# Designing a minibinder against a plant methyltransferase

A phenylalanine on one of the target's helices stands out at this site: a large, greasy ring that a binder can cover. Beside it runs a strand with an arginine near each end, so a good partner has to offer both oily surface and well-placed charge. The target is a methyltransferase from Pentapetalae, a large group of flowering plants, and the chain shown may be only one domain of it. The binder is a 69-residue minibinder. Every structure and every effect on binding described here is computed; plausible as they are, none has been measured.

Target sequence: MRNVMDMRAGFGGFAAALISQKFDCWVMNVVPVSSTNALPVIYDCGLMGVMHDWCEAFDTYPRIYDFLHAANLLSAERKRCNVSSIMLEMDRILRPGGRVYIRDSIAIMDEIQDIAKAMG

Starting binder sequence: GYLIGPKDKNGKFLPPALRIDDEDEDNIKLNVDLYTLDDLIILIAAMKDDPNFSEKQLQKVVDIIKKKQ

Predicted starting complex, target first:
Amino acid sequence: MRNVMDMRAGFGGFAAALISQKFDCWVMNVVPVSSTNALPVIYDCGLMGVMHDWCEAFDTYPRIYDFLHAANLLSAERKRCNVSSIMLEMDRILRPGGRVYIRDSIAIMDEIQDIAKAMG
Amino acid sequence: GYLIGPKDKNGKFLPPALRIDDEDEDNIKLNVDLYTLDDLIILIAAMKDDPNFSEKQLQKVVDIIKKKQ
């Protein structure tokens, strides 16, 4: 079983897609405080989730997650938050050998690659 | 879309798993050799959730993954 986090979960579509594929995983659906509170819909679908402010550290143990999914998270948060701080938190909670899927604008992806080089 | 992989054994980030050419959206490059089947299943789930990916693009990625198996 894999531990997966959807860092900008919306209504839980990514988790639902994993379940439909019968992937053996546990998904934490994180709804950023800057977005619509979709937790009631997530809970009604039998999924789990929390609200979180990505400008702050996530309240969890380090090196828990096998996969992090971050679709349009960094572009949405960059006006409020330091993107480097969010990426450091991603690096902290990710297990050795874990994977990150980031889909964002080209400008954000260029910035992310520069930050990733500096981090490692 | 991009997949920025985790660090390898030496602490270096892996190259992106998926590349789609901005000028030719049907030109899909999938870096299957550096990623496990679990990684690729997660990629498929992410593509299914993303309205910017067409079913045609998704099927191309699925077909590439099946050939690796």

The phenylalanine is F14 of the target, and the arginines are R99 and R103. In the starting design, the binder's first helix covers F14 with I42, A45, A46 and D49. Its first strand runs along the target strand, where I4 forms a backbone hydrogen bond pair with V100. Charged pairs surround this core: the binder's D38 with R2, D39 with R99, D50 with R103 and K7 with D91. This design is the first baseline, and each candidate is compared with the baseline of its moment.

## 1. D38Y

This candidate changes one residue on the binder's first helix. D38 forms a salt bridge with the target's R2 and also rests against F23. The edit replaces a small, negatively charged side chain with a large, neutral aromatic one.

The edit is predicted to weaken binding, so the starting design remains the baseline. The model does not settle on a reliable position for Y38, so no new contact can be credited to it. The likely cost is the lost negative charge opposite R2, which tyrosine cannot replace.

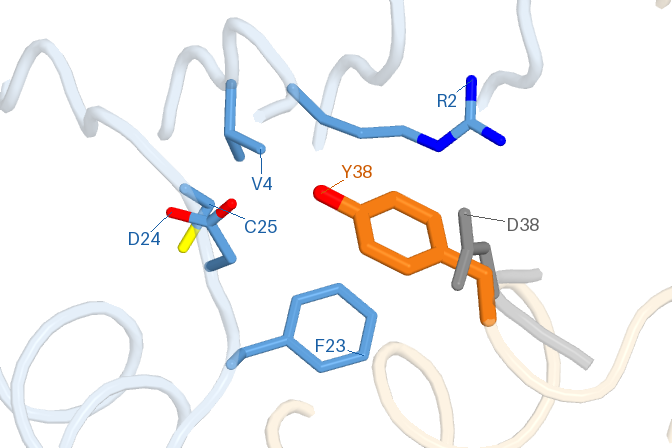
Close-up of D38Y, with the old side chain in gray, the new one in orange and target residues including R2 and F23 in blue. These views use one predicted model apiece and draw its polar contacts as dashes; the text counts only contacts that most of the models share.

## 2. F13Y/I41F

Two edits come together here. F13, in a binder loop, lies against the target's A116. I41, on the first helix, lies against F23. One edit adds a hydroxyl to an aromatic ring, and the other exchanges an aliphatic side chain for an aromatic one.

Predicted binding is unchanged, and the baseline stays as it is. Y13 still covers A116, and F41 still meets F23 while its backbone gains a hydrogen bond to Q21. Elsewhere, I4 gives up its contact with I112. Both new side chains probably remain greasy enough to do the work of the old ones.

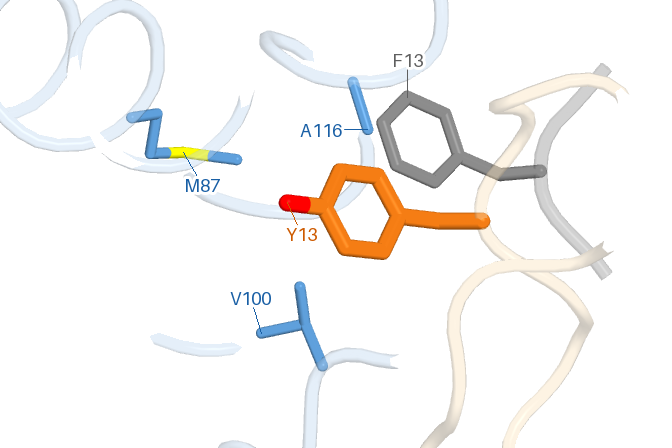
Close-up of F13Y, with the target's M87, V100 and A116 drawn.

## 3. A46S

A46 sits on the binder's first helix with its small methyl group against F14. The edit to serine barely alters the size but adds a hydroxyl group, in a region where the target also offers H69 and R103.

The modelled interaction gets stronger, and this candidate becomes the baseline. S46 keeps the contact with F14, adds one with H69, and hydrogen-bonds to both H69 and R103; its backbone also bonds to R103. Nearby, D49 gains a salt bridge with R103, while I4 loses I112. The gain plausibly comes from placing a small polar group beside polar neighbors without giving up the cover over F14.

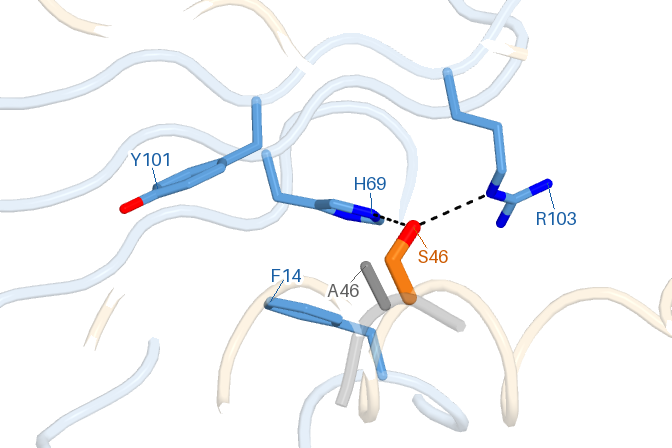
Close-up of A46S, with the target's F14, H69, Y101 and R103 drawn.

## 4. G5I/L34K

G5 lies in the binder's first strand and makes only slight contact with R99 and V100. L34, in a loop, grazes R99. The edits give the strand position a branched, greasy side chain and the loop position a positive charge.

The predicted effect is strongly positive, and the pair is carried forward into the baseline. I5 now forms a backbone hydrogen bond pair with V100 and covers A116. Similar backbone pairs appear between G1 and D104 and between L3 and I102, while Y2 moves from M109 to R103. I42 loses L18, and F53 loses R103. K34 touches R99 no more than leucine did. Isoleucine suits an extended strand better than flexible glycine, which may explain the improved pairing, but the two edits are not separated.

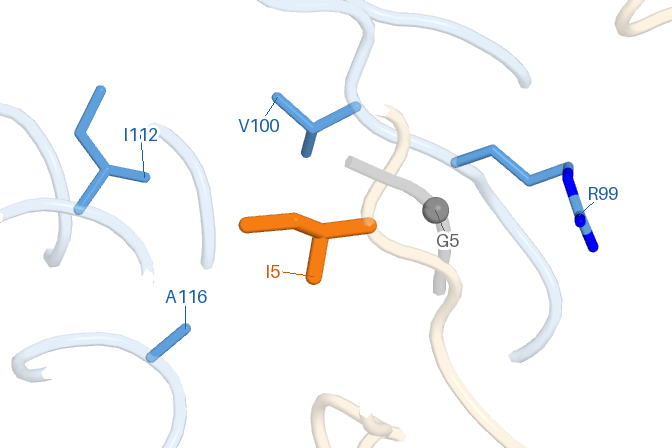
Close-up of G5I, with the target's R99, V100, I112 and A116 drawn.

## 5. Y2H/R19N

Y2, in the first strand, lies against R103. R19, in the second strand, is busier: it covers M109, forms a salt bridge with D110 and hydrogen-bonds to Q113. The edits put a smaller ring at position 2 and a short, neutral side chain at position 19.

The pair is predicted to be harmful, and the baseline is kept. H2 still rests against R103, whereas N19 retains only a slight touch on Q113. F13 gains V100, and D49 comes close to D6, a neighbor of like charge. Losing the positive charge opposite D110 is the more visible damage, though the model does not test either edit alone.

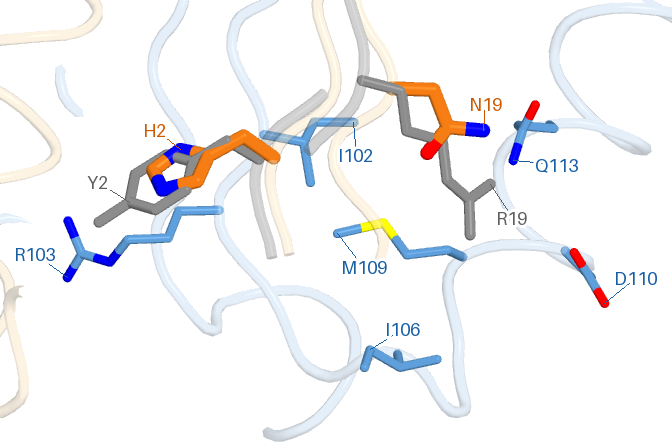
Close-up of R19N and Y2H, with target residues including R103, M109, D110 and Q113 drawn.

## 6. V32P/I65Y

Neither of these positions lies at the interface. V32 is in a loop and I65 on the binder's second helix, and neither has a lasting contact with the target. The edits introduce a rigid proline and a larger aromatic residue.

Predicted binding is improved, and both edits join the baseline. P32 and Y65 still make no lasting contact with the target. The changes appear elsewhere: D22 reaches I106, E25 forms a salt bridge with R103, and I42 regains L18. In exchange, K12 leaves G120, D38 no longer lies against R2, and I42 leaves F23. Any benefit must therefore be indirect, and the contacts do not show how it arises or which edit matters.

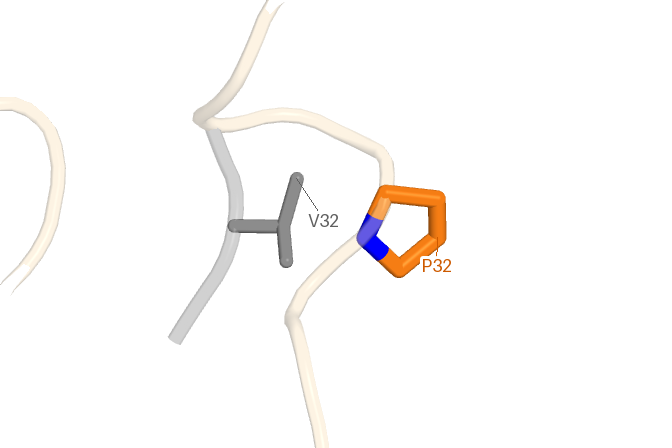
Close-up of V32P, with the old binder laid onto the new pose and no target residue close enough to be drawn.

## 7. I5L

Position 5 is revisited alone. I5 pairs with V100 through its backbone and covers A116 with its side chain. Leucine has the same number of carbons, branched one position farther out.

The edit is predicted to be harmless, neither helping nor hurting, so isoleucine stays in the baseline. L5 keeps both the backbone pair with V100 and the contact with A116, and L3 additionally meets I102. The site probably asks for a greasy side chain of this size and is less particular about its shape.

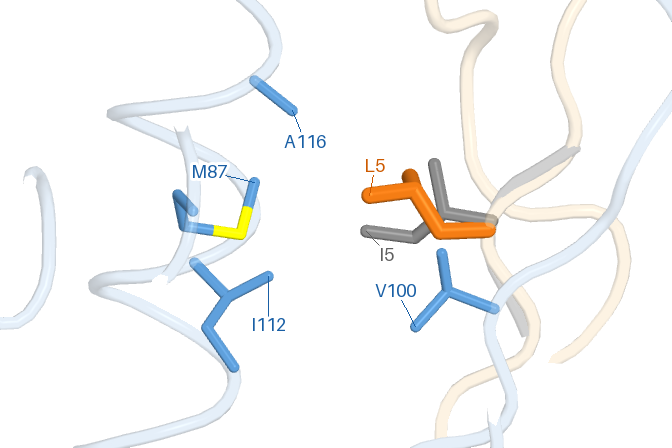
Close-up of I5L, with the target's M87, V100, I112 and A116 drawn.

## 8. P6K/A17P

P6, at the end of the first strand, lies against the target's R99. The binder's A17, in the second strand, only grazes that same arginine. The edits bring a positive charge to position 6 and a proline to position 17.

The modelled interaction holds steady, and the baseline does not change. K6 stays against R99 despite their like charges. P17 takes over the contact with Q113 that P16 gives up, and K7 gains a backbone pair with G97. These small gains may offset the repulsion between lysine and arginine, but the two edits cannot be judged separately.

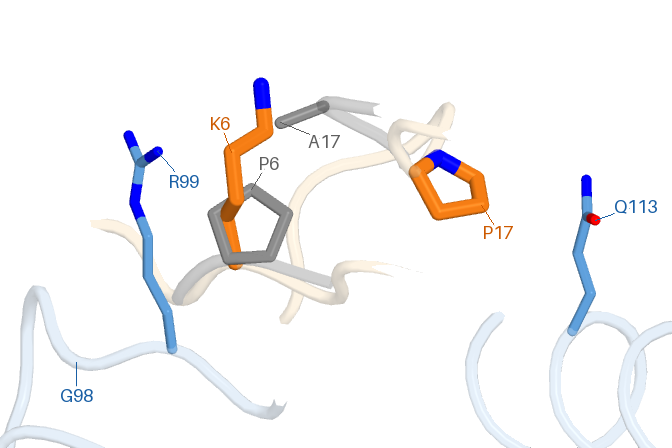
Close-up of P6K and A17P, with the target's G98, R99 and Q113 drawn.

## 9. P16A/I41L

P16, in a loop, covers Q113. I41, on the first helix, lies against F23 and has a backbone hydrogen bond to Q21. The edits trim the proline to alanine and swap one aliphatic side chain for another.

The predicted effect is neutral, and the baseline stands. A16 hardly reaches Q113, but L41 keeps F23 and the backbone bond and adds side-chain contact with Q21. D49 also moves away from D6, whose charge it shares. Leucine is probably equivalent to isoleucine here because it is just as greasy and of the same size.

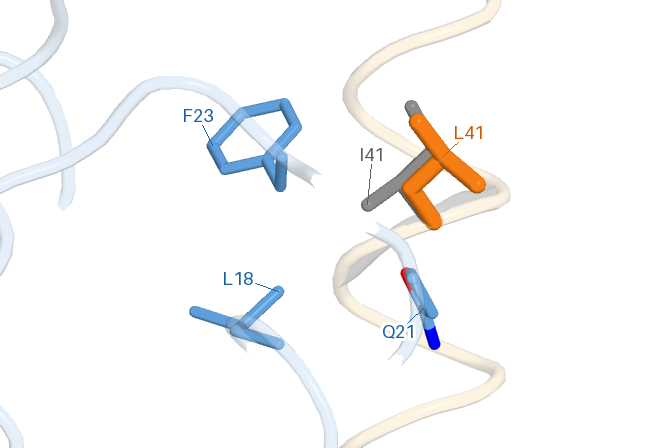
Close-up of I41L, with the target's L18, Q21 and F23 drawn.

## 10. I5L/S46M

This candidate repeats leucine at position 5 and changes S46, which touches F14 and H69 and hydrogen-bonds to H69. Methionine is longer and greasier and offers no hydroxyl.

Predicted binding is unchanged, so both older residues remain in the baseline. L5 behaves as it did alone. M46 loses the hydrogen bond but spreads across F14, H69, Y101, I102 and R103. L3 gains I102, K12 gains G120 and D38 gains R2, while I42 loses L18 and F53 loses R103. At position 46, broader greasy contact plausibly pays for the lost polar one.

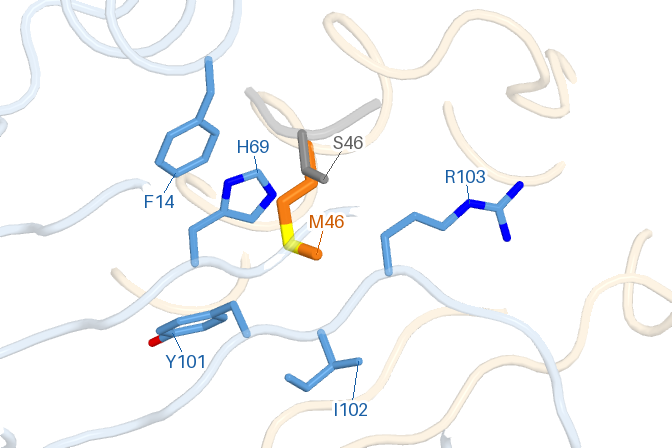
Close-up of S46M, with the target's F14, H69, Y101, I102 and R103 drawn.

## 11. D8Y/D21L

Two loop aspartates change together. D8 forms a backbone pair with G97, and D21 lies against I106. The edits replace both negative charges with larger, neutral side chains.

The pair is predicted to weaken binding severely, and the baseline is retained. Y8 keeps the backbone pair with G97, and L21 shifts from I106 to M109. K7 gains a backbone pair with G97 but leaves D91; E25 loses its salt bridge with R103, and I42 loses L18. K12 gains G120 and F13 gains V100. This exchange of contacts does not explain so large a drop, and neither edit can be singled out.

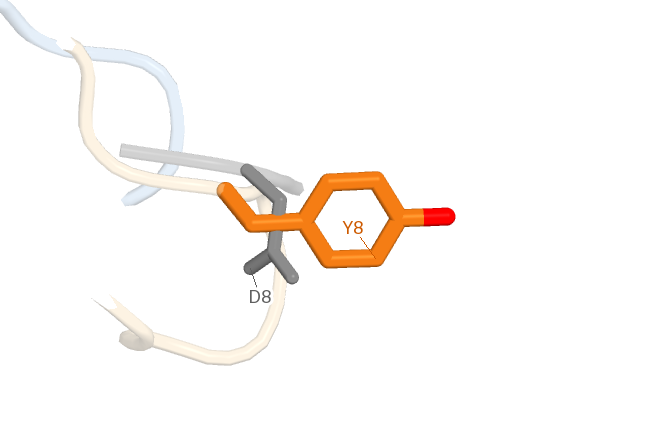
Close-up of D8Y, with no target residue close enough to be drawn.

## 12. N52P

N52 sits in a loop and only brushes R103. Proline removes the polar side chain and stiffens the backbone at that point.

The modelled interaction gets weaker, and asparagine stays. P52 brushes R103 just as lightly, so the direct contact is not the explanation. The surroundings of R103 rearrange instead: D22 leaves I106 to form a salt bridge with it, while E25 and F53 both let go. D38 also comes to rest against R2. Proline's rigidity may hold this loop in a less suitable shape.

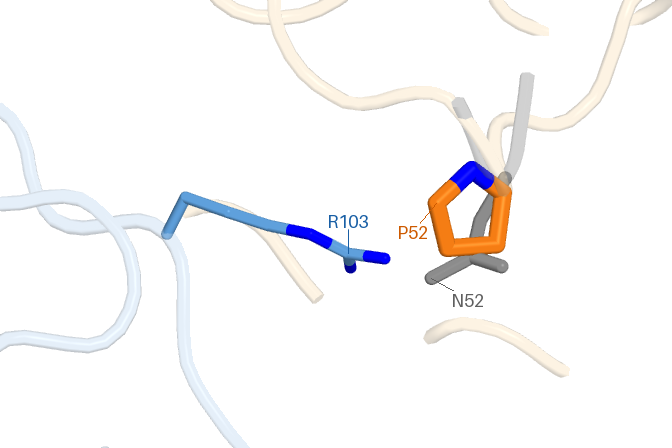
Close-up of N52P, with the target's R103 drawn.

## 13. P6K/E25D

Lysine at position 6 returns, now with a change at E25, a loop residue in a salt bridge with R103. Aspartate carries the same charge on a side chain one carbon shorter. P6 again starts out against R99.

The predicted effect is negative, and the baseline is unaltered. K6 stays against the like-charged R99, while D25 makes no lasting contact, probably because it is too short to reach R103. K7 gains a backbone pair with G97, but I5 loses A116 and D22 loses I106; D49 moves away from D6. Since lysine at 6 is tolerated alongside A17P, the loss cannot simply be assigned to it.

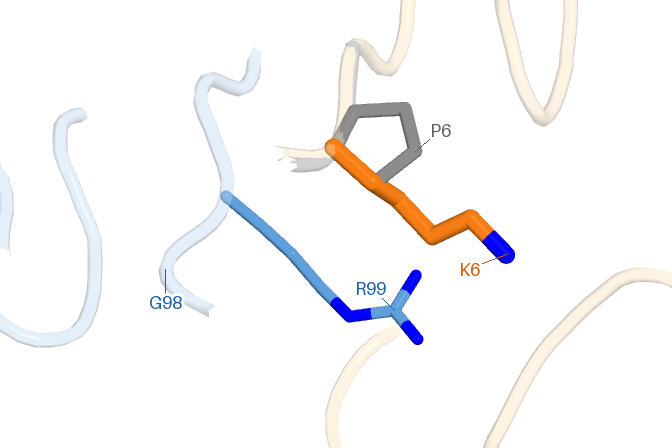
Close-up of P6K, with the target's G98 and R99 drawn.

## 14. F13L/A17E

In the current baseline, F13 is well buried among M87, D91, A116 and M119. The binder's A17 only grazes R99. The edits shrink the aromatic residue to leucine and place a negative charge near that arginine.

The combination is predicted to be harmful, and neither edit is kept. L13 touches only D91 and M119. E17 does form a salt bridge with R99, I4 also meets R99, and K7 gains P96 and a backbone pair with G97. K7 leaves D91, however, and D22 leaves I106. Leucine probably fills the space less well than an aromatic ring, and the new salt bridge does not make up the difference.

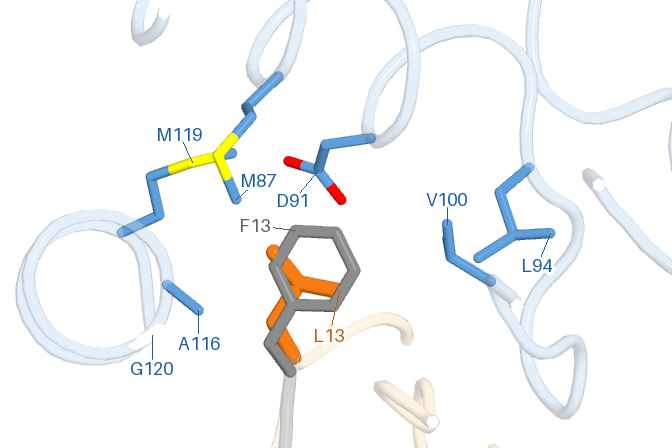
Close-up of F13L, with target residues including M87, D91, A116 and M119 drawn.

## 15. I42V/F53L

I42, at the center of the first helix, touches F14, L18, F67 and Y101. F53, in a loop, lies against R103. Both edits leave a greasy but smaller side chain.

Predicted binding stays level, and the baseline is unchanged. V42 loses only L18, whereas L53 has no lasting contact. S46 gains side-chain and backbone hydrogen bonds to R103, and L3 gains I102. D22 leaves I106, E25 drops its salt bridge with R103, and D49 moves away from D6. Valine probably suffices at 42 because it still offers a greasy surface to F14.

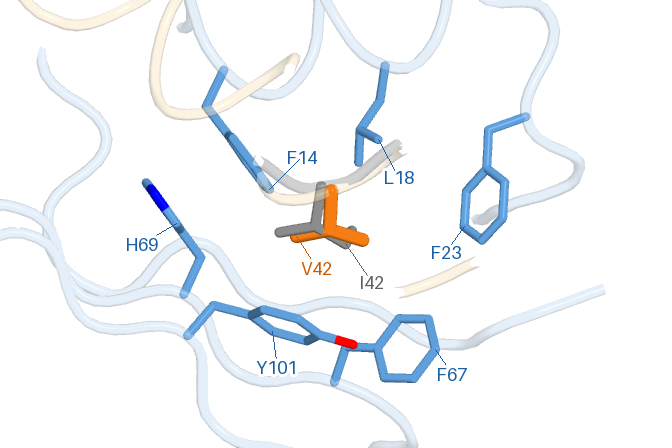
Close-up of I42V, with target residues including F14, L18, F67 and Y101 drawn.

## 16. G11W/R19Y

G11, in a loop, barely meets D91 and P96. R19 again holds M109, D110 and Q113. The edits add a very large aromatic residue at 11 and replace the positive charge at 19 with a neutral ring.

The pair is predicted to weaken binding greatly, and the baseline survives. W11 makes many contacts, covering M87, D91, A116 and M119 and hydrogen-bonding to D91. Y19 keeps none of arginine's. F13 gains Q113, D38 gains R2, and S46 gains a backbone bond to R103, but L3 loses I112 and Q113, and I5 loses A116. As with asparagine at 19, the missing positive charge opposite D110 is a likely contributor, though G11W may share the blame.

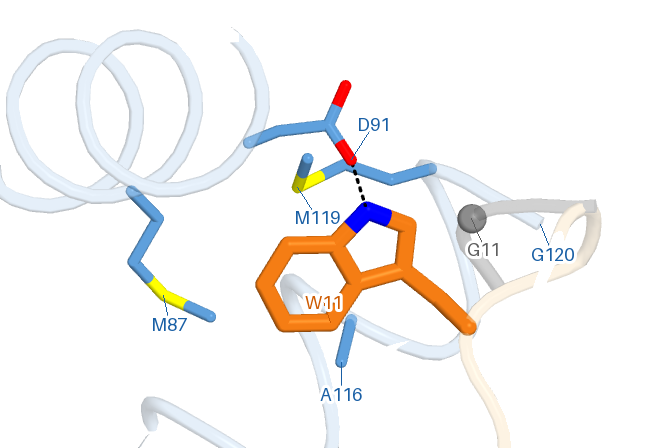
Close-up of G11W, with the old binder laid onto the new pose and target residues including M87, D91, A116 and M119 drawn.

## 17. F13W/D21N

F13 holds its place among M87, D91, A116 and M119, and D21 lies against I106. Tryptophan enlarges the aromatic surface at 13, while asparagine removes the charge at 21 without changing the size much.

The edits are predicted to make no real difference, and the baseline remains. W13 keeps all four contacts, adds L94 and V100, and hydrogen-bonds to D91. N21 only grazes I106 and M109. Y2 gains Y101, I5 gains Q113, and K12 gains G120, while K7 loses a side-chain hydrogen bond to the backbone of L94. The site plainly accommodates a larger aromatic residue, yet the extra contact brings no predicted gain.

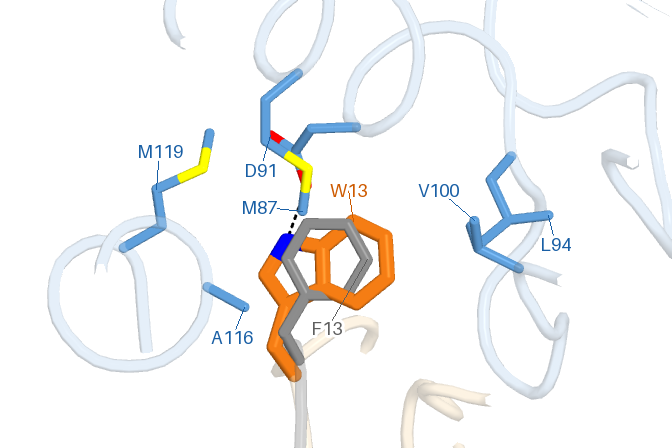
Close-up of F13W, with the target's M87, D91, L94, V100, A116 and M119 drawn.

## 18. A17G

The binder's A17 is tested alone. In the second strand, it has only a slight contact with R99, and glycine removes its methyl group.

Predicted binding is unaffected, and alanine remains in the baseline. G17 has no lasting contact with the target, while I5 gains I112. Because alanine contributes so little here, there is probably little to lose.

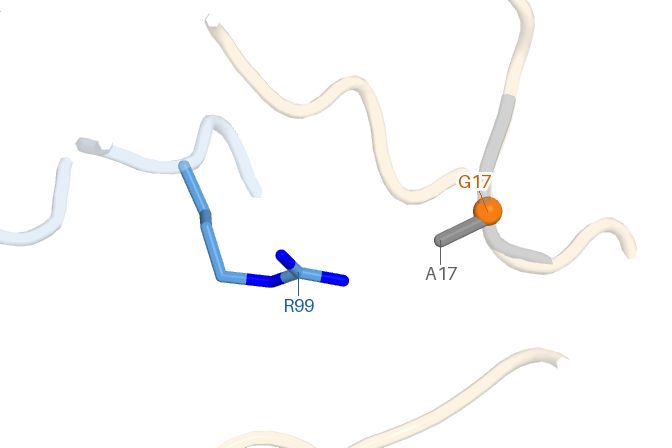
Close-up of A17G, with the target's R99 drawn.

## 19. E25D/K48H

The shorter acid at 25 returns, this time with a change on the first helix. E25 forms its salt bridge with R103, and the binder's K48 lies against the target's A17. Histidine is shorter than lysine and less reliably charged.

The modelled interaction is essentially the same, so the baseline stands. D25 again fails to hold R103, and H48 only skims the target's A17. S46 gains side-chain and backbone hydrogen bonds to R103, and L3 gains I102. D22 loses I106, I42 loses L18, and D49 moves away from D6. The new bonds from S46 may compensate for the missing salt bridge at R103.

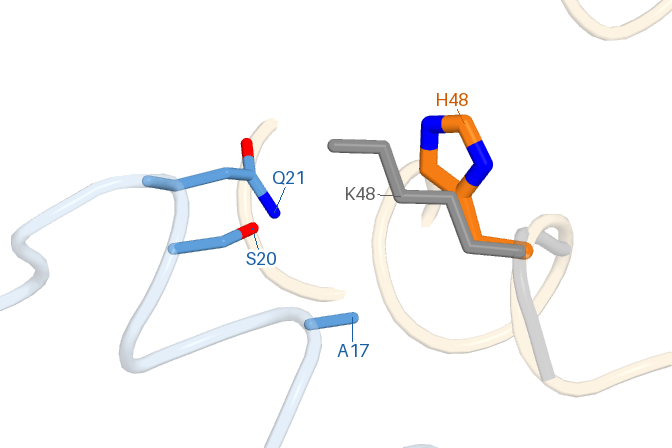
Close-up of K48H, with the target's A17, S20 and Q21 drawn.

## The overall best

The best design is the candidate from trial 6, which carries G5I, L34K, A46S, V32P and I65Y. Its predicted binding is much stronger than that of the starting design.

Final binder sequence: GYLIIPKDKNGKFLPPALRIDDEDEDNIKLNPDKYTLDDLIILIASMKDDPNFSEKQLQKVVDIYKKKQ

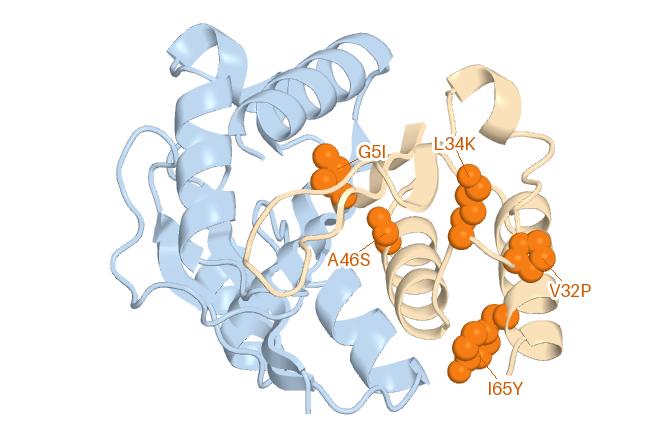
The whole final complex, with the target in pale blue, the binder in pale orange and the side chains that differ from the start shown as orange spheres.

## What this target wants from a binder

The predictions favor a first strand that pairs closely with the target strand from V100 to D104. Position 5 should carry a greasy side chain; isoleucine and leucine look equivalent, and the large gain over glycine arrived together with L34K.

On the first helix, the predictions favor greasy residues at 41 and 42, facing F23 and F14, with some freedom in their exact shape. Position 46 does better with serine than with alanine, and methionine appears to serve as well. D38 should stay acidic opposite R2, a lesson from an edit tested alone.

In the loop, position 13 favors an aromatic residue: phenylalanine, tyrosine and tryptophan all hold up, while leucine appears only in a weaker pair. Position 19 favors arginine, facing D110 and Q113. Both replacements accompany losses, though never alone.

Proline at 52 is best avoided. So is the pairing of D8Y with D21L, although asparagine at 21 is tolerated alongside F13W. The evidence on lysine at 6 and aspartate at 25 is mixed: each is tolerated in one pair, but together they are unfavorable. Position 17 matters little when trimmed to glycine. Finally, V32P and I65Y are a reminder that edits away from the interface can also shift a prediction, even when the contacts do not reveal why.